# Antibody mutations at a helical surface of an MmcQ/YjbR family protein

The surface covered by this antibody Fv was a largely helical face of an MmcQ/YjbR family DNA-binding protein from Actinomycetes. It included an acidic stretch, neighbouring hydrophobic patches and an arginine-rich helix near the C-terminus.

Target sequence: MATAQDVRTLALTLPRTEEALVRDQTKFRVGRIVYVALSRDERSMGFAFPREERVALIASEPEKYFMPVPSDERYNWVRVWLAPLDEDELTELVVGAWAMVVPKRLSADRLAQMEARARRDEPAAPVKEDGVGDD

Starting antibody: VH: QVQLVQSGAEVKKPGASVKVSCKASGYIFKYIVINWMRQAPGQGLEWMGWINVYNDSTTYADKFQGRVTFTLDTSISTAYMELSRLRSDDTAVYYCARELALLGNKHLFKWGQGTLVTVSS VL: DVVMTQSPLSLPVTLGQPASISCRSSQSLLDSDGNNDLHWYLQKPGQSPQLLIYLASTRAWGVPDRFSGSGSGTDFTLKISRVEAEDVGVYYCMQTFRVPYTFGQGTKLEIK

The two are predicted to dock like this:
């Protein structure tokens, strides 16, 4: 269902996203912070997700979500198989991961801009941001 | 898979209220907008408004302003629509549908199965 | 409010033949990002609506490539290159350019 190309297409629509190839793994990041990484065989992806909610996510669909490798367990990070994902699911996971790594002002500002456009309101003023470092 | 599961059919008398639930079957209930629509029997679709899960903001179509309230219980990934002072012409199937808030596209990926509300004396 | 007008409202089609549905809006749906905020849904008998095409021309995943959307501004078209039995239902266009969001009246596609 979902492919690595679908991940790439989606991630590159998100503000400040850059694609990088690091040791044969495609990664999508904001500044230095990676929020999605494709596996080398491109059958799965890791994505930013709250560590404290990870066990519940895996338990809810254990055939689909799984733990990162032990060296990555300390990060806000979880993995998913791509093939079972539909468009709605992949979009929510990738956009949710991006929102974790951008300043909250940016994600709130984007929501305000979307609401203003739907109401024919004037565009919201842009907000300045700070980066967050994490893999 | 994310699914929207709505509460069961309701029969109400004129002047009563109804509260329809819409549970997102899935783990993430954060960066979405829940839209509410209705469809009277044999008729087309009518948009009632939305609630933004991310910031709790609401918008109601003018026709329903003052009679409809959208609320959330994020602990159980559930949105609610309450319609008060029911009339017979409120008889319809009520739908929730999800929109991804931060994507910037307002299309509705997933719709609930619908909840029939019948208003009769 | 943006008024959405569909034609035809009833569309009998022979299996395997093409079908075309028009949707016209009372004002331009072209947004500041250069997207047309017009989406197509199919409501099969006894089911809730399902997304077919979004932003005028983007096919949702899992929708057969015999479905295509086109148009810009105020005039939009949904085409089915070869109608199949599972295509029966009511087709709606929806605008999300302005609140309140509005739907066309629906086009009932039937196999004759």
């Amino acid at each position: 269902m979902a492919t690595a190309q679908d991940v790439r297409t989606l991630a590159l629509t998100l503000p400040r996203t850059e694609e990088a190839l690091v040791r044969d793994q495609t990664k999508f990041r904001v500044g230095r912070i990676v929020y999605v990484a494709l596996s080398r065989d491109e059958r799965s992806m890791g994505f930013a997700f709250p560590r404290e909610e990870r066990v519940a996510l895996i338990a809810s669909e254990p055939e689909k979500y799984f733990m990162p490798v032990p060296s990555d367990e300390r990060y806000n990070w979880v993995r998913v198989w791509l093939a079972p994902l539909d468009e709605d699911e992949l979009t929510e996971l990738v956009v949710g991961a991006w929102a974790m790594v951008v300043p909250k002002r940016l994600s709130a500002d984007r929501l305000a801009q979307m609401e203003a456009r739907a109401r024919r309101d004037e565009p919201a003023a842009p907000v300045k941001e700070d980066g967050v470092g994490d893999d | 898979q994310v699914q929207l599961v709505q509460s069961g059919a309701e029969v109400k008398k004129p002047g009563a209220s109804v509260k329809v639930s819409c549970k997102a079957s899935g783990y993430i209930f954060k960066y979405i907008v829940i839209n509410w629509m209705r469809q009277a029997p044999g008729q087309g679709l009518e948009w009632m408004g939305w609630i933004n899960v991310y910031n709790d903001s609401t918008t109601y179509a003018d026709k329903f302003q003052g009679r409809v309230t959208f609320t959330l219980d994020t602990s159980i990934s559930t949105a609610y629509m309450e319609l008060s002072r029911l009339r017979s012409d409120d008889t319809a199937v009520y739908y929730c549908a999800r929109e991804l808030a931060l994507l910037g596209n307002k299309h509705l990926f997933k719709w609930g199965q619908g909840t029939l509300v019948t208003v009769s004396s | 409010d943006v008024v959405m007008t569909q034609s035809p409202l009833s569309l009998p089609v022979t299996l395997g033949q093409p079908a075309s549905i028009s949707c016209r809006s009372s004002q331009s749906l072209l947004d500041s990002d250069g997207n047309n905020d017009l989406h197509w849904y199919l409501q099969k008998p006894g089911q809730s609506p399902q997304l077919l095409i979004y932003l005028a021309s983007t096919r949702a995943w899992g929708v057969p490539d015999r479905f295509s959307g086109s148009g810009s501004g105020t005039d939009f078209t949904l085409k089915i290159s070869r109608v199949e039995a599972e295509d029966v239902g009511v087709y709606y266009c929806m605008q999300t350019f302005r609140v309140p969001y509005t739907f066309g009246q629906g086009t009932k596609l039937e196999i004759k």

All structures and mutation effects here were computed, not measured. Antibody residues are labelled HC (heavy chain) or LC (light chain) and numbered sequentially along each chain; residues without a chain label belong to the target. Each round began from the working design, the best so far.

## Round 1: HC I28H and HC L102S

HC I28, in CDR-H1, lay against F49 and E92. HC L102, in CDR-H3, contacted V95, W98 and L111, with a backbone hydrogen bond to R110. Following both mutations, the complex was predicted to be far less stable, and the starting design was retained.

No reliable pose emerged. Making two hydrophobic side chains polar probably cost packing, though their effects could not be separated.

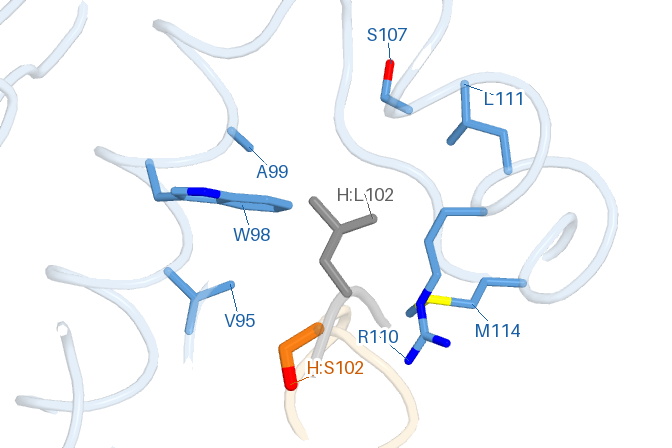
HC L102S near V95, W98, R110 and L111, with the old side chain gray, the new one orange and target residues blue. Each close-up shows one of several predicted models, with close polar atoms joined by dashes; the discussion ignores those that don't recur across predictions.

## Round 2: HC L103E and LC S32V

HC L103, in CDR-H3, rested on T91, while LC S32, in CDR-L1, grazed R117. In this variant, the predicted interaction was greatly weakened, and the pair was dropped.

The antibody could not be placed with confidence. A glutamate near the acidic stretch may have been repelled, but the valine could also have contributed.

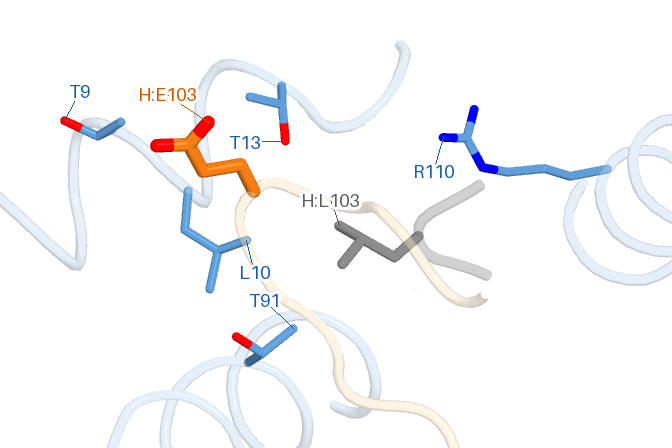
HC L103E, overlaid on the working design's pose, near T91 and R110.

## Round 3: HC A101G and HC G104P

Both CDR-H3 residues made only glancing contacts, HC A101 with L111 and M114, and HC G104 with M114. Modelled with the target, the variant was seemingly a stronger binder, and it became the working design.

The new glycine brushed M114 and the proline R110, but the pose shifted. HC Y27 gained a hydrogen bond to E53, and HC F29 settled against E92 and L93. HC I28 left F49, and hydrogen bonds to E115 and M114 were lost. Changing where the loop could bend may have seated CDR-H1 better.

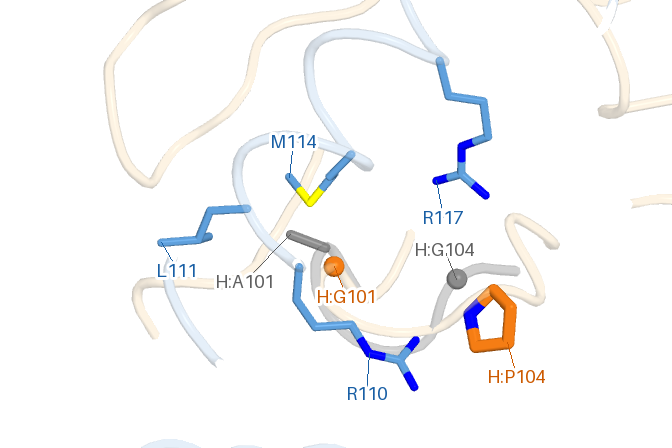
HC A101G and HC G104P beside R110, L111, M114 and R117.

## Round 4: LC A60R

LC A60, in CDR-L2, only just reached E87. Following the mutation, the modelled complex was about equally stable, so the alanine stayed.

The arginine likewise skimmed E87, forming no salt bridge. Elsewhere, hydrogen bonds to E115 and E122 appeared, and HC L102 lost its packing against R110. A nearby opposite charge was apparently not enough.

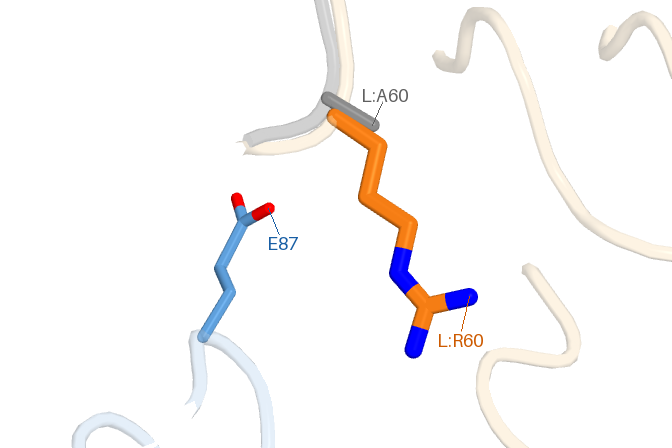
LC A60R beside E87.

## Round 5: HC R98N and HC K110R

At the base of CDR-H3, HC R98 formed salt bridges with D88 and E92, and HC K110 with D86 and D88. In the double variant, the computed interaction was severely weakened, and neither mutation was kept.

There was no dependable pose to inspect. Asparagine cannot replace a positive charge, and arginine presents its charge differently from lysine, so either could have disrupted the pairing with these carboxylates.

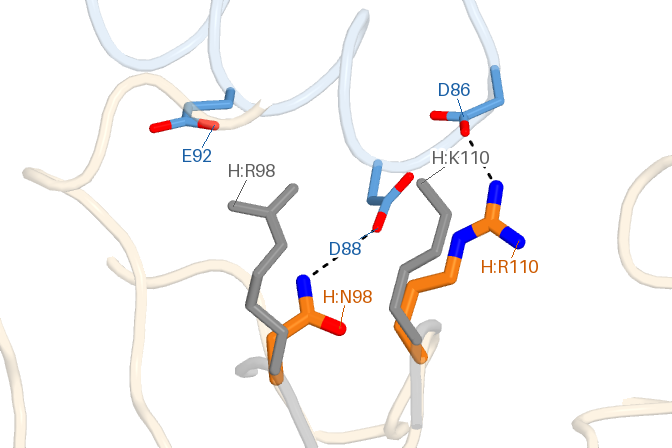
HC R98N and HC K110R with D86, D88 and E92.

## Round 6: HC F109R and LC A60R

The ring of HC F109, in CDR-H3, lay across E87 and D88, and LC A60 was at the fringe of E87. Following these mutations, the complex showed impaired predicted binding, and the working design stood.

HC R109 nevertheless formed salt bridges with E87 and D88, and LC R60 with D88. The pose shifted, adding light-chain bonds to R117 and A118 but losing packing by HC L100, HC L102 and LC W61. Since LC A60R alone was neutral, replacing the ring, or crowding two arginines together, was the likely cause.

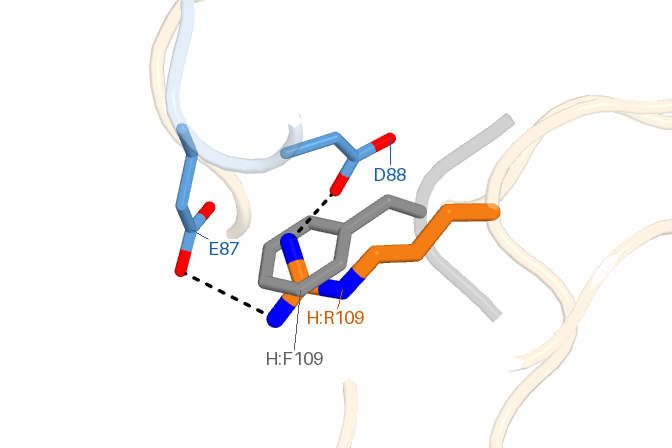
HC F109R beside E87 and D88.

## Round 7: HC L103D and HC K106Q

HC L103 now contacted T91 and V95, while HC K106, also in CDR-H3, pressed against the like-charged R117. Modelled in complex, the variant appeared a far weaker binder and was set aside.

Its placement was uncertain. As in round 2, an acid had replaced HC L103, suggesting that negative charge suited this site poorly, although neither round tested that alone.

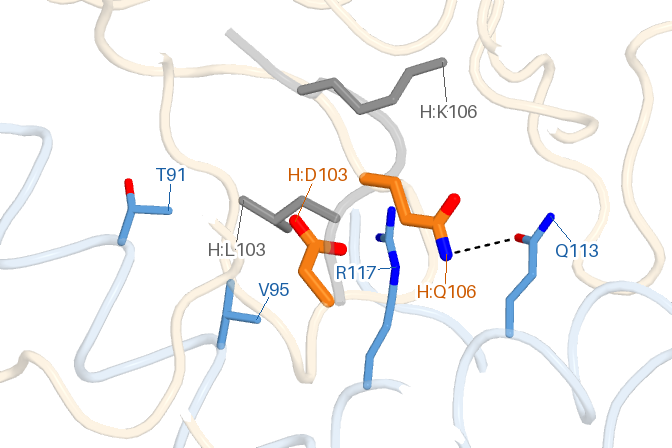
HC L103D and HC K106Q with T91, V95, Q113 and R117.

## Round 8: HC Y31L and LC S32L

HC Y31, in CDR-H1, covered A99 and L111, while LC S32 lightly touched A125. Following the two mutations, the complex was predicted to be much less stable, and both were discarded.

No trustworthy pose was found. Leucine may have failed to span the tyrosine's patch, but both hydrophobic replacements of LC S32 had also come with large losses.

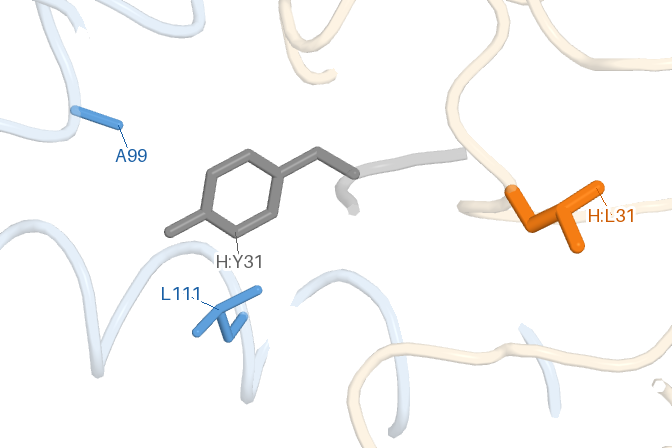
HC Y31L, overlaid on the working design's pose, near A99 and L111.

## Round 9: HC K106G

HC K106 still held its positive charge close to R117. In the glycine variant, the predicted interaction was strengthened, and the mutation was carried forward.

HC G106 hardly met R117, but HC P104 gained a backbone hydrogen bond to that arginine and packed against Q113, and HC W50 reached M114. HC L100 and HC L102 lost packing against D88 and R110, respectively. Removing the lysine probably relieved repulsion and crowding, letting the loop settle on the helix.

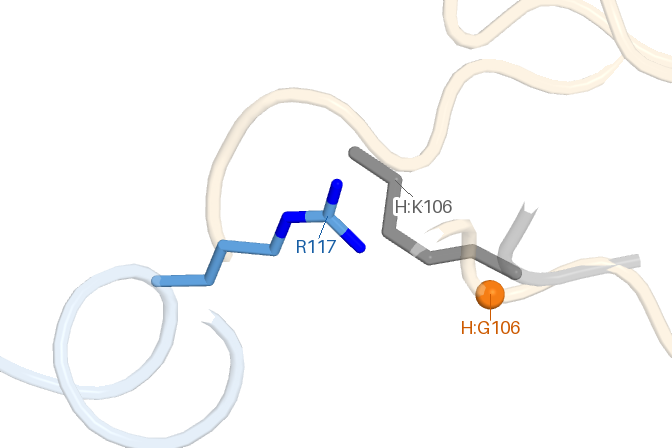
HC K106G beside R117.

## Round 10: HC L100R and HC L103F

HC L100, in CDR-H3, sat against T91 and E92, while HC L103 now only skirted T91 and R110. Following these mutations, the complex showed sharply impaired predicted binding, so both leucines stayed.

The binding geometry was unresolved. The larger side chains may not have fitted around T91, whatever attraction the nearby acids offered arginine.

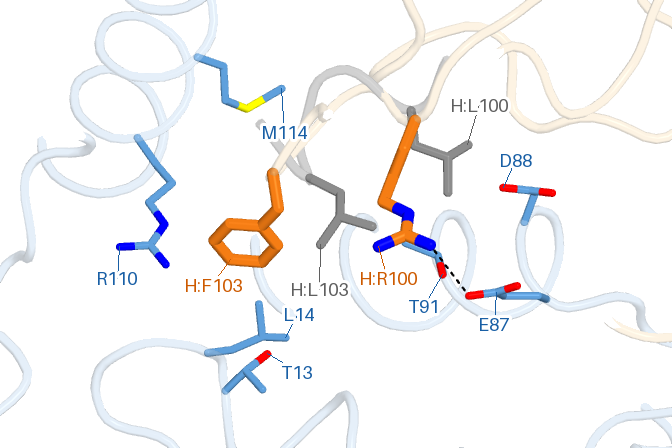
HC L100R and HC L103F near E87, D88, T91 and R110.

## Round 11: HC G101A and LC D33T

HC G101 made marginal contacts with R110, L111 and M114, as did LC D33, in CDR-L1, with Q113. Modelled with the target, this variant seemed a stronger binder and became the working design.

Both new residues kept those light contacts, and HC P104 gained packing against M114. Restoring alanine may have steadied the loop, but the contacts explained little, and neither mutation could be credited alone.

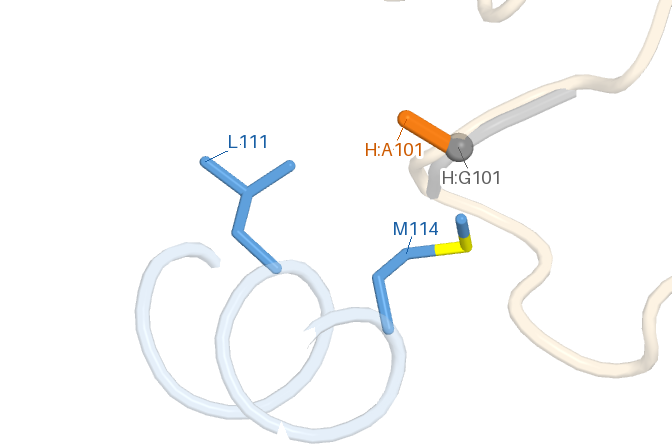
HC G101A beside L111 and M114.

## Round 12: HC L102H

HC L102 lay between V95 and L111, its backbone bonded to R110. Following the mutation, the modelled complex was less stable, and leucine was retained.

Histidine preserved the backbone bond and the L111 contact but exchanged V95 for A99, while HC F29 lost L57. A flat, polar ring probably matched this aliphatic patch less well.

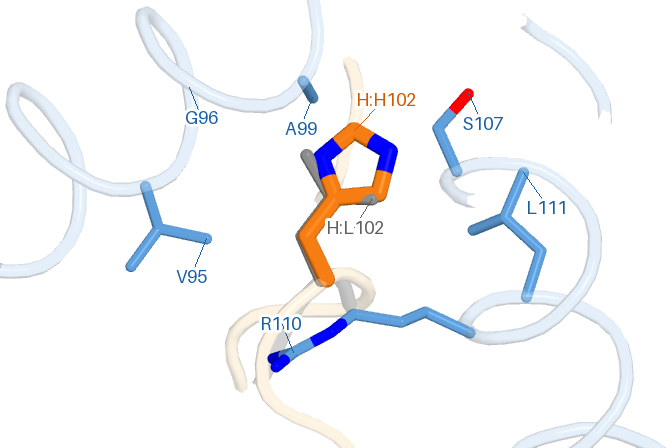
HC L102H among V95, A99, R110 and L111.

## Round 13: HC Y27K and HC F109E

HC Y27, in CDR-H1, nestled against F49, A56 and L57 and hydrogen-bonded to E53. HC F109 still covered E87 and D88. In this variant, the predicted interaction was greatly weakened, and the pair was rejected.

No convincing pose resulted. Lysine would have brought charge to a hydrophobic patch, and glutamate would have faced other acids; either could account for the loss.

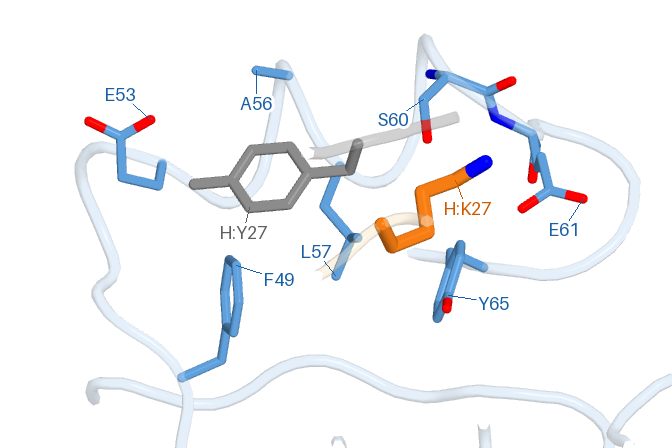
HC Y27K, overlaid on the working design's pose, near F49, E53, A56 and L57.

## Round 14: HC L100W and LC Y54L

HC L100 contacted T91 and E92, and the framework residue LC Y54 leaned on E87 and hydrogen-bonded to it. Following both mutations, the complex showed much poorer predicted binding, leaving the working design unchanged.

Tryptophan reached D88 as well as T91 and E92, but LC L54 had no consistent target contact. The pose shifted, breaking hydrogen bonds from the HC N-terminus to E61, P84 and E89. Added bulk, loss of the tyrosine, or both may have been responsible.

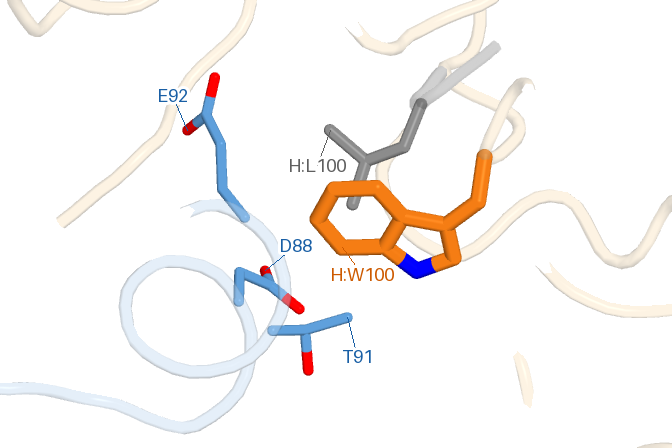
HC L100W beside D88, T91 and E92.

## The resulting design and what the target favors

The best design came from round 11 and was predicted to bind far better than the start. It carried HC G104P, HC K106G and LC D33T, with HC A101 restored.

Final antibody: VH: QVQLVQSGAEVKKPGASVKVSCKASGYIFKYIVINWMRQAPGQGLEWMGWINVYNDSTTYADKFQGRVTFTLDTSISTAYMELSRLRSDDTAVYYCARELALLPNGHLFKWGQGTLVTVSS VL: DVVMTQSPLSLPVTLGQPASISCRSSQSLLDSTGNNDLHWYLQKPGQSPQLLIYLASTRAWGVPDRFSGSGSGTDFTLKISRVEAEDVGVYYCMQTFRVPYTFGQGTKLEIK

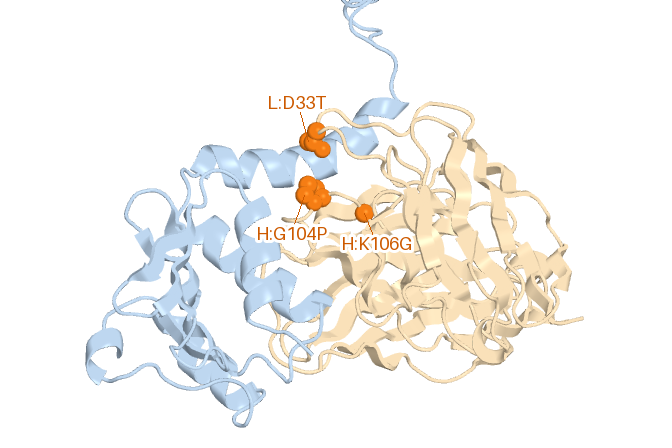
The whole final complex, with the target pale blue, the antibody pale orange and side chains that differ from the start as orange spheres.

At the acidic stretch from D86 to E92, the predictions favored keeping the positive charges of HC R98 and HC K110, alongside aromatic HC F109, LC Y54 and LC W61. Aromatic HC Y27 and HC F29 covered F49 and L57, and HC Y31 met L111. Leucine suited HC position 102, between V95 and L111, and the better designs also kept HC L100 and HC L103. Along the arginine-rich helix, they paired proline at HC 104 with small, uncharged glycine at HC 106, while HC E99 and CDR-L3 engaged R117.

The predictions argued against lysine beside R117 and polar side chains at HC 102. Less certainly, because those mutations came in pairs, they disfavored acids at HC 103, extra bulk at HC 100 and replacement of the interface aromatics, even in exchange for new salt bridges.